Engineer: The target is an anti-sigma factor antagonist from Alphaproteobacteria. The site is mostly helical, with greasy side chains lying among serines and charged groups. How does a small helical binder cover the hydrocarbon while satisfying the polar atoms around it?

The target sequence is: MGIQAVQHAVSERQGVTIVALQGDIDLECSIEARRLLLGAVEGSDRIVVDLSGVTLLDSSGVASLLEAFQAARRDGKPFVLAAVGDQAYRVLRLARLDSVFDMAGTVEAGIRQARQA

The starting minibinder, 73 residues long, is: MSKEEKRKIFQELLESLKDILELFPDESPEVREFRKEFHKLKEKFEKGEFDEKDIKKLQKLIQKAVKKLLEQN

The predicted pose of the binder on its target:
């Protein structure tokens, strides 16, 4: 009924902040996901969002990612979606956002991509 | 693509556009136009009067809205 906590882990590797999200990123979790992602963008020079643990991404989750991407882009900070699963990728591709986000197949590839940007 | 598949796709795209449009801080004339087009497409969905051309129109509208969003400070 209220705002749900999003399962996550934040770490740093090679100057890149990695935000790993877990489970469903839907309306119940989207407010916290939004706050987490915007905070990471504000506090970091380079961001990778590890989506390998995301089982469901809905329109509210997409909006949260897009808002964080906008913030990162405004500040010239790399923001890469890594290890996007089949369901999440389908949602992004359907809205043709797969060409908007910077994406990498693995977290390691995402880190390399964020460092080279 | 079946009628049922088209309906699911349309609904998902409408929800995406709705949530994207909520990210705009102000209502410029262009954003107002996006909202008008959204409501026209939503009405078609509710009446069941849509086809693949409308799905493509919705996808293009999403892209226009995202482009505008990313051009803001």
């Amino acid at each position: 009924m209220g705002i749900q906590a999003v399962q996550h882990a934040v770490s740093e590797r090679q100057g890149v902040t990695i935000v790993a999200l877990q489970g469903d990123i839907d309306l119940e979790c989207s407010i916290e996901a939004r706050r987490l992602l915007l905070g990471a963008v504000e506090g970091s020079d380079r961001i990778v969002v590890d989506l390998s643990g995301v089982t469901l991404l809905d329109s509210s989750g997409v909006a949260s990612l897009l808002e964080a991407f906008q913030a990162a882009r405004r500040d010239g900070k790399p923001f890469v979606l890594a290890a996007v699963g089949d369901q999440a990728y389908r949602v992004l591709r359907l809205a043709r956002l797969d060409s908007v986000f910077d994406m990498a197949g693995t977290v390691e590839a995402g880190i390399r991509q964020a460092r080279q940007a | 693509m079946s009628k049922e598949e088209k309906r699911k796709i349309f609904q998902e795209l409408l929800e995406s556009l709705k949530d994207i449009l909520e990210l705009f801080p102000d209502e410029s004339p262009e954003v107002r136009e996006f909202r008008k087009e959204f409501h026209k497409l939503k009405e078609k969905f509710e009446k069941g009067e849509f086809d693949e051309k409308d799905i493509k129109k919705l996808q293009k509208l999403i892209q226009k809205a995202v482009k505008k969003l990313l051009e803001q400070n």

Analyst: It starts with its first and third helices against the site. Structures and outcomes here are all computed rather than measured, with each edit's effect inferred from how a model rates the predicted interface.

Engineer: What happens with I to W at position 9 and L to T at position 69?

Analyst: That mutant is predicted to be strongly deleterious. The binder's I9 rests on target L94, and its L69 on target L66 and Q70. Tryptophan adds bulk and threonine removes hydrocarbon, but the model cannot place this mutant reliably, so the cause is open.

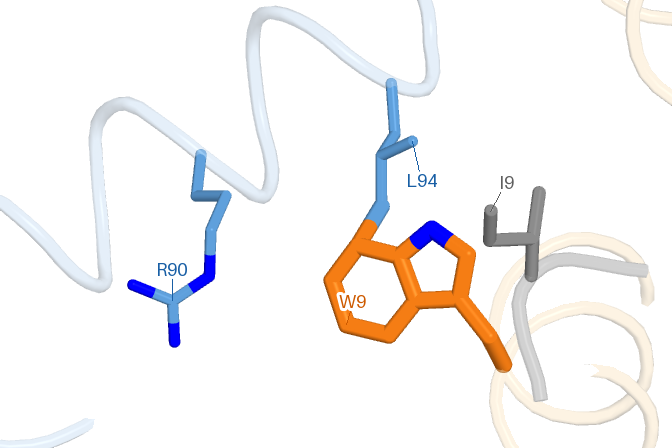
I to W at position 9 beside target R90 and L94, with the old side chain gray, the new one orange and target residues blue. Dashes in these pictures mark polar contacts in a single prediction; the text follows the consensus of the predictions, so the two can differ.

Engineer: And I to M at position 9 with L to R at position 23?

Analyst: This pair is also predicted to be strongly deleterious. The binder's L23, in the first helix, lies across target A63, L66 and E67. Arginine might pair with E67, but would bring charge to a partly nonpolar patch. With no dependable pose, neither edit can be singled out.

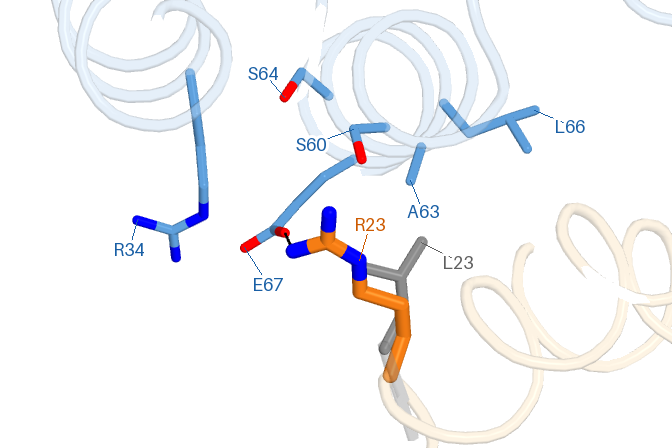
L to R at position 23, with target A63, L66 and E67 among its neighbors.

Engineer: What about D to N at position 19 and L to K at position 69?

Analyst: The prediction is strongly deleterious. The binder's D19 hydrogen-bonds to target S59 and the backbone of S60, whereas asparagine holds only S59. Lysine at 69 keeps target Q70 but loses L66. Either loss could matter.

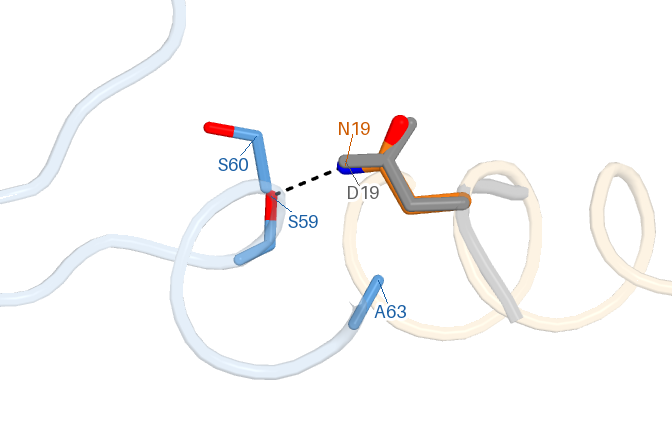
D to N at position 19, near target S59, S60 and A63.

Engineer: Take Q to N at position 59 with L to Y at position 69.

Analyst: Together they are predicted to be highly deleterious. The binder's Q59, in the third helix, hydrogen-bonds to target R96 and the backbone of L94. Asparagine is a carbon shorter and may fall short, while tyrosine enlarges position 69. The resulting arrangement is too uncertain to show either effect.

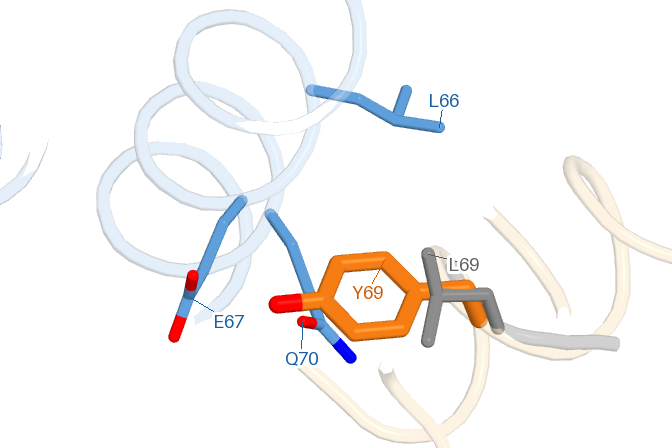
L to Y at position 69 near target L66, E67 and Q70, with the mutant overlaid on the earlier design's pose.

Engineer: How about L to Y at position 13 and I to K at position 20?

Analyst: A large deleterious effect is predicted. The binder's L13 nestles against target L94 and A95, and its I20 meets target L66. No trustworthy complex emerges, though a bulky ring and a charge both plausibly fit poorly on these nonpolar surfaces.

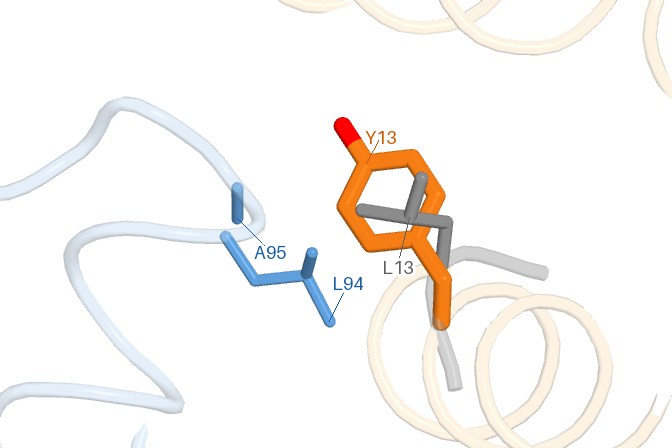
L to Y at position 13 beside target L94 and A95, overlaid on the earlier design's pose.

Engineer: And E to Q at position 15 with L to K at position 23?

Analyst: They are predicted to be strongly deleterious. The binder's E15 only grazes target S59, so I suspect the loss of L23's broader nonpolar contact. That remains an inference, since the edits are paired and the pose is unresolved.

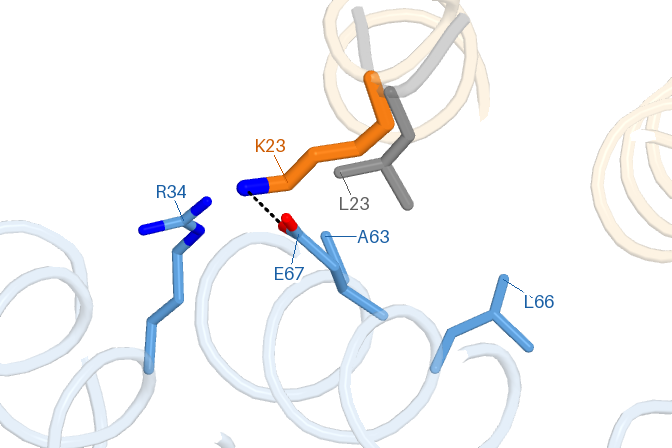
L to K at position 23, near target R34, A63, L66 and E67.

Engineer: What does L to F at position 70 do alone?

Analyst: It is predicted to be strongly deleterious. The binder's L70 sits against target F69, Q70 and R73. Phenylalanine keeps those and reaches L66 and V100, but binder V66 loses target L97, and binder L69 loses target L66. The ring seems to gain its contacts at its neighbors' expense.

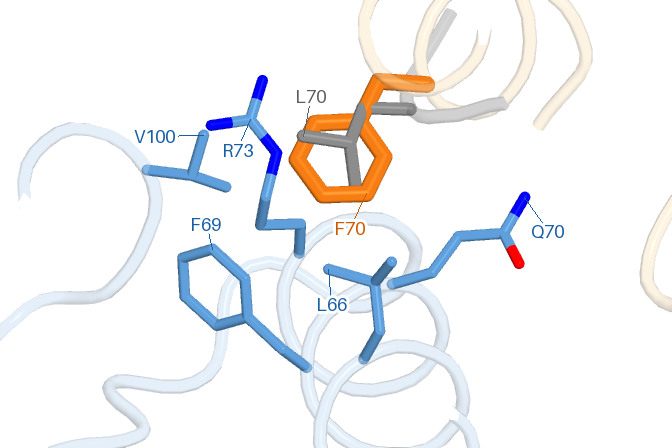
L to F at position 70, among target L66, F69, Q70, R73 and V100.

Engineer: What about Q to E at position 63?

Analyst: That is predicted to be neutral. The binder's Q63 leans on target R96, and glutamate adds a salt bridge to that contact. Ion pairs near solvent often gain little, because both partners give up water. The running best keeps glutamine.

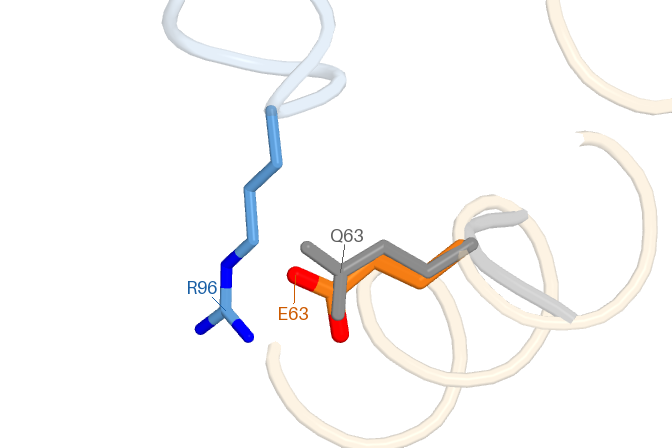
Q to E at position 63, next to target R96.

Engineer: Consider L to V at position 23 with L to M at position 70.

Analyst: The mutant is predicted to be strongly deleterious. The shorter valine retains target E67 but loses A63 and L66. Methionine loses target R73, and binder L69 parts from target Q70. Both replacements are hydrophobic, so shape and reach probably matter too.

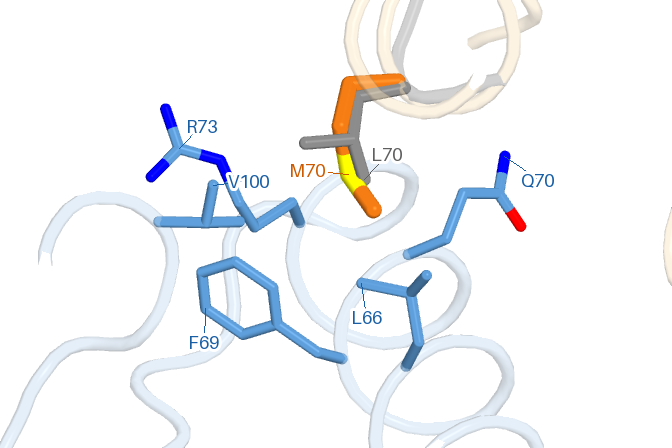
L to M at position 70, near target L66, F69, Q70, R73 and V100.

Engineer: And L to F at position 13 by itself?

Analyst: This edit is predicted to be highly deleterious. Leucine fits against target L94 and A95, while phenylalanine leaves the model unsure where the binder sits. The space may be too tight for a rigid ring, which would fit the tyrosine mutant too.

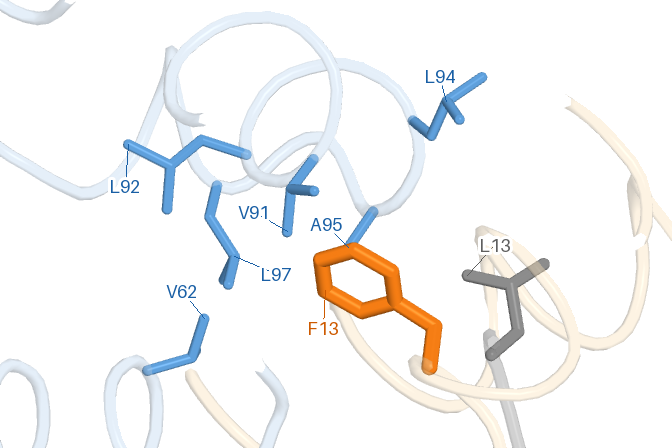
L to F at position 13, with target V91, L94, A95 and L97 among the surrounding residues.

Engineer: What of I to A at position 20?

Analyst: The predicted effect is deleterious, and large. Isoleucine contacts target L66, and the alanine mutant has no reliable placement. Trimming to a methyl group probably leaves a gap at the interface or loosens the binder's own core.

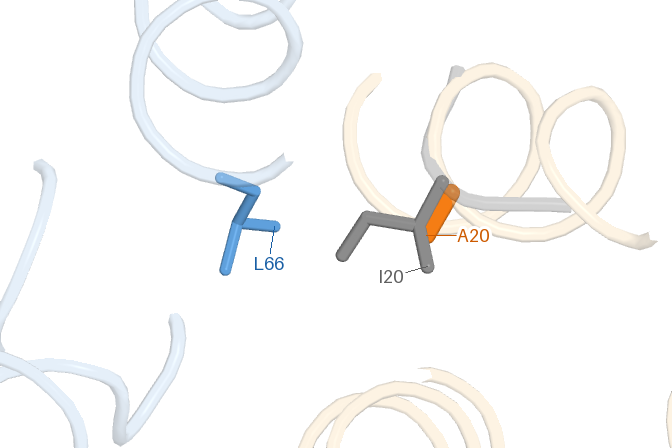
I to A at position 20, opposite target L66.

Engineer: How do L to V at position 69 and L to R at position 70 fare?

Analyst: They are predicted to be strongly deleterious. These binder leucines together cover target L66, F69, Q70 and R73. Valine shortens the reach, and arginine could repel R73, but there is no credible pose to confirm either idea.

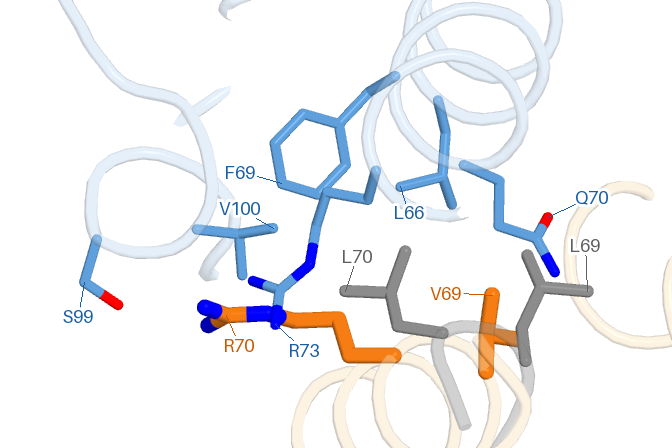
L to V at position 69 and L to R at position 70, near target L66, F69, Q70 and R73.

Engineer: What about E to Q at position 12 with N to T at position 73?

Analyst: The pair is predicted to be neutral, so it is not kept. Position 12 loses its salt bridge to target R90 but still touches L94. At the binder's tip, N73 only brushes target R74, whereas threonine settles against Q70 and R74. The changes may offset each other, or both may matter little.

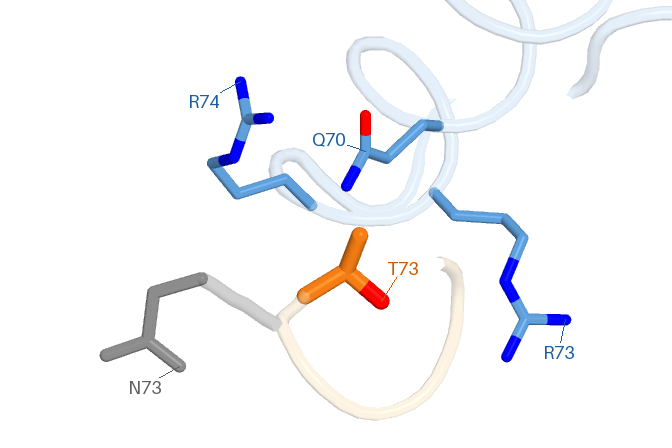
N to T at position 73, near target Q70, R73 and R74.

Engineer: And I to Q at position 9 with F to Y at position 45?

Analyst: This mutant is predicted to be beneficial, and it becomes the running best. Glutamine touches target L94 just as isoleucine does, and position 45, in the binder's second helix, has no consistent target contact with either ring. The contacts do not explain the gain, and neither edit can take the credit alone.

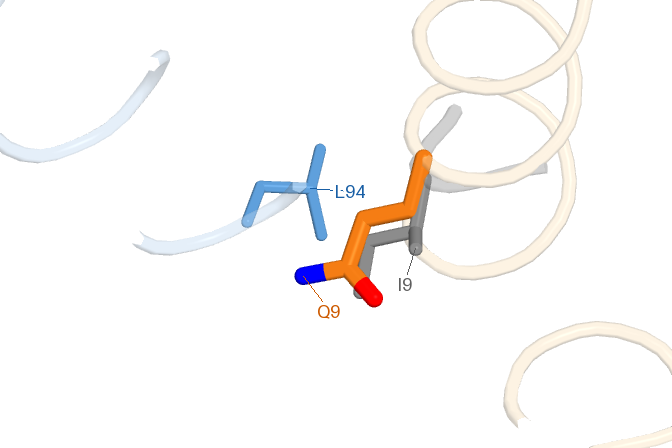
I to Q at position 9, beside target L94.

Engineer: On that background, what does L to Y at position 69 do?

Analyst: It is predicted to be neutral and is not carried forward. Tyrosine keeps target L66 and Q70 and adds E67. The backbone hydrogen bond to Q70 now comes from binder L70 instead of position 69. This tolerance casts suspicion on Q to N at position 59 in the earlier pair, although the background differs.

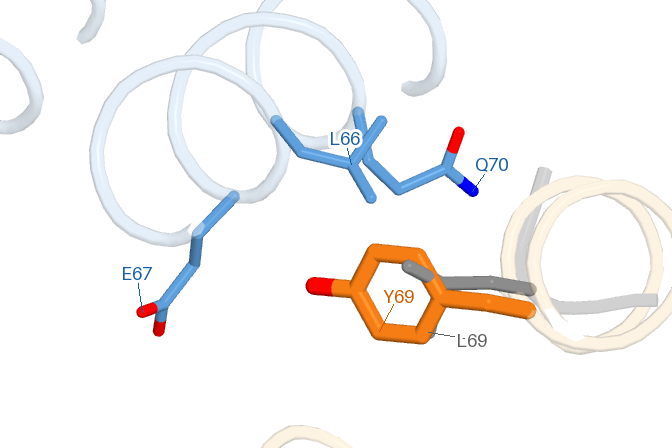
L to Y at position 69, against target L66, E67 and Q70.

Engineer: Take L to M at position 13 with D to E at position 19.

Analyst: The prediction is strongly deleterious. Methionine keeps target L94 but loses A95, and glutamate touches target S59 and S60 without hydrogen-bonding to either. Binder L23 also loses target L66, and binder Q59 its bond to the L94 backbone. Preserving charge and hydrophobicity apparently does not preserve the geometry.

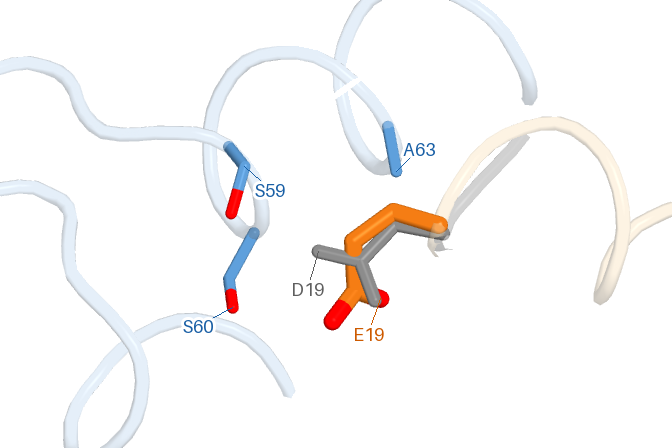
D to E at position 19, near target S59, S60 and A63.

Engineer: What about D to E at position 26?

Analyst: It is predicted to be neutral, as one might expect for a binder loop position where neither acid stays in touch with the target. Aspartate remains.

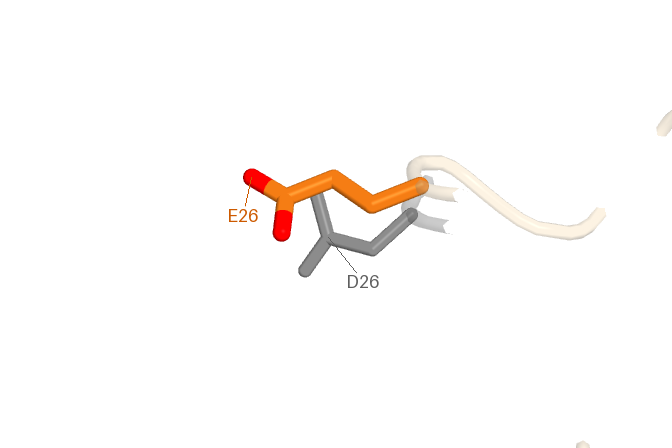
D to E at position 26, with no target residue close enough to draw.

Engineer: And S to I at position 16?

Analyst: That edit is predicted to be beneficial, and it is kept. The binder's S16 hardly reaches target S59, whereas isoleucine presses against both S59 and A95. It probably fills spare room between binder L13 and I20, outweighing binder L23's lost contact with target L66.

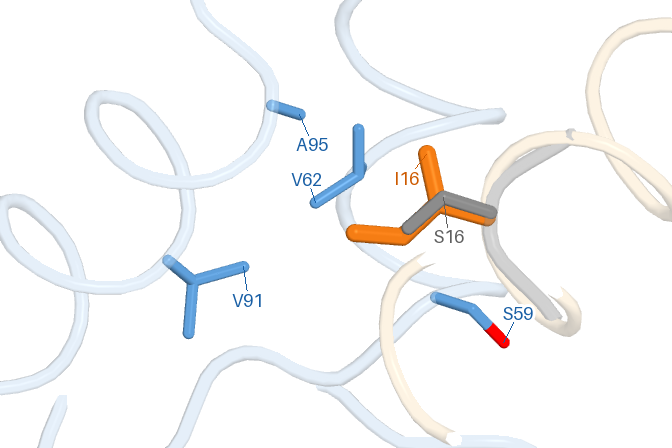
S to I at position 16, near target S59, V62, V91 and A95.

Engineer: Which design comes out best overall?

Analyst: The one carrying I to Q at position 9, S to I at position 16 and F to Y at position 45. It is predicted to improve on the start, with a confidently modelled interface.

Its sequence is: MSKEEKRKQFQELLEILKDILELFPDESPEVREFRKEFHKLKEKYEKGEFDEKDIKKLQKLIQKAVKKLLEQN

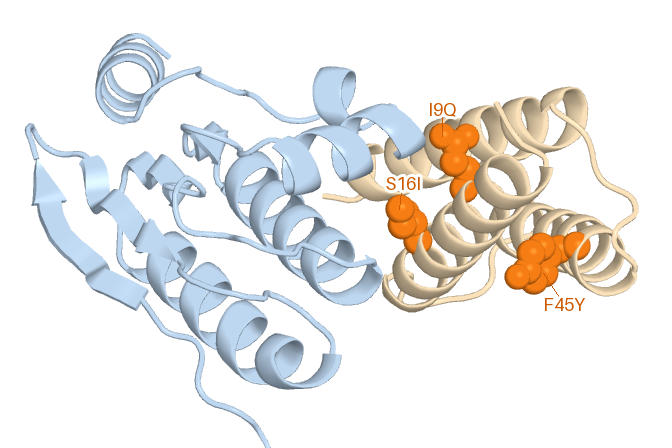
The final complex, with the target pale blue, the binder pale orange and the side chains that differ from the start as orange spheres.

Engineer: So what does this target want from a binder?

Analyst: The predictions favor a closely fitted aliphatic surface. On the binder's first helix, that means L13 and I16 over target A95, I20 against target L66, and leucine retained at 23. On the third, it means L70 against target F69, with a leucine or tyrosine at 69 that reaches target L66. Binder I62 and V66 complete the surface, though neither is varied.

They also favor polar groups of the right length, with binder D19 bonding to target S59 and S60, and binder Q59 to target R96 and the L94 backbone. That evidence comes from paired edits, as does the case for glutamine at 9 and tyrosine at 45. An added salt bridge to R96 brings no clear predicted gain.

The clearest things to avoid are phenylalanine at binder position 13 or 70 and alanine at 20. More tentatively, the predictions argue against positive charges in place of the interface's leucines and isoleucines.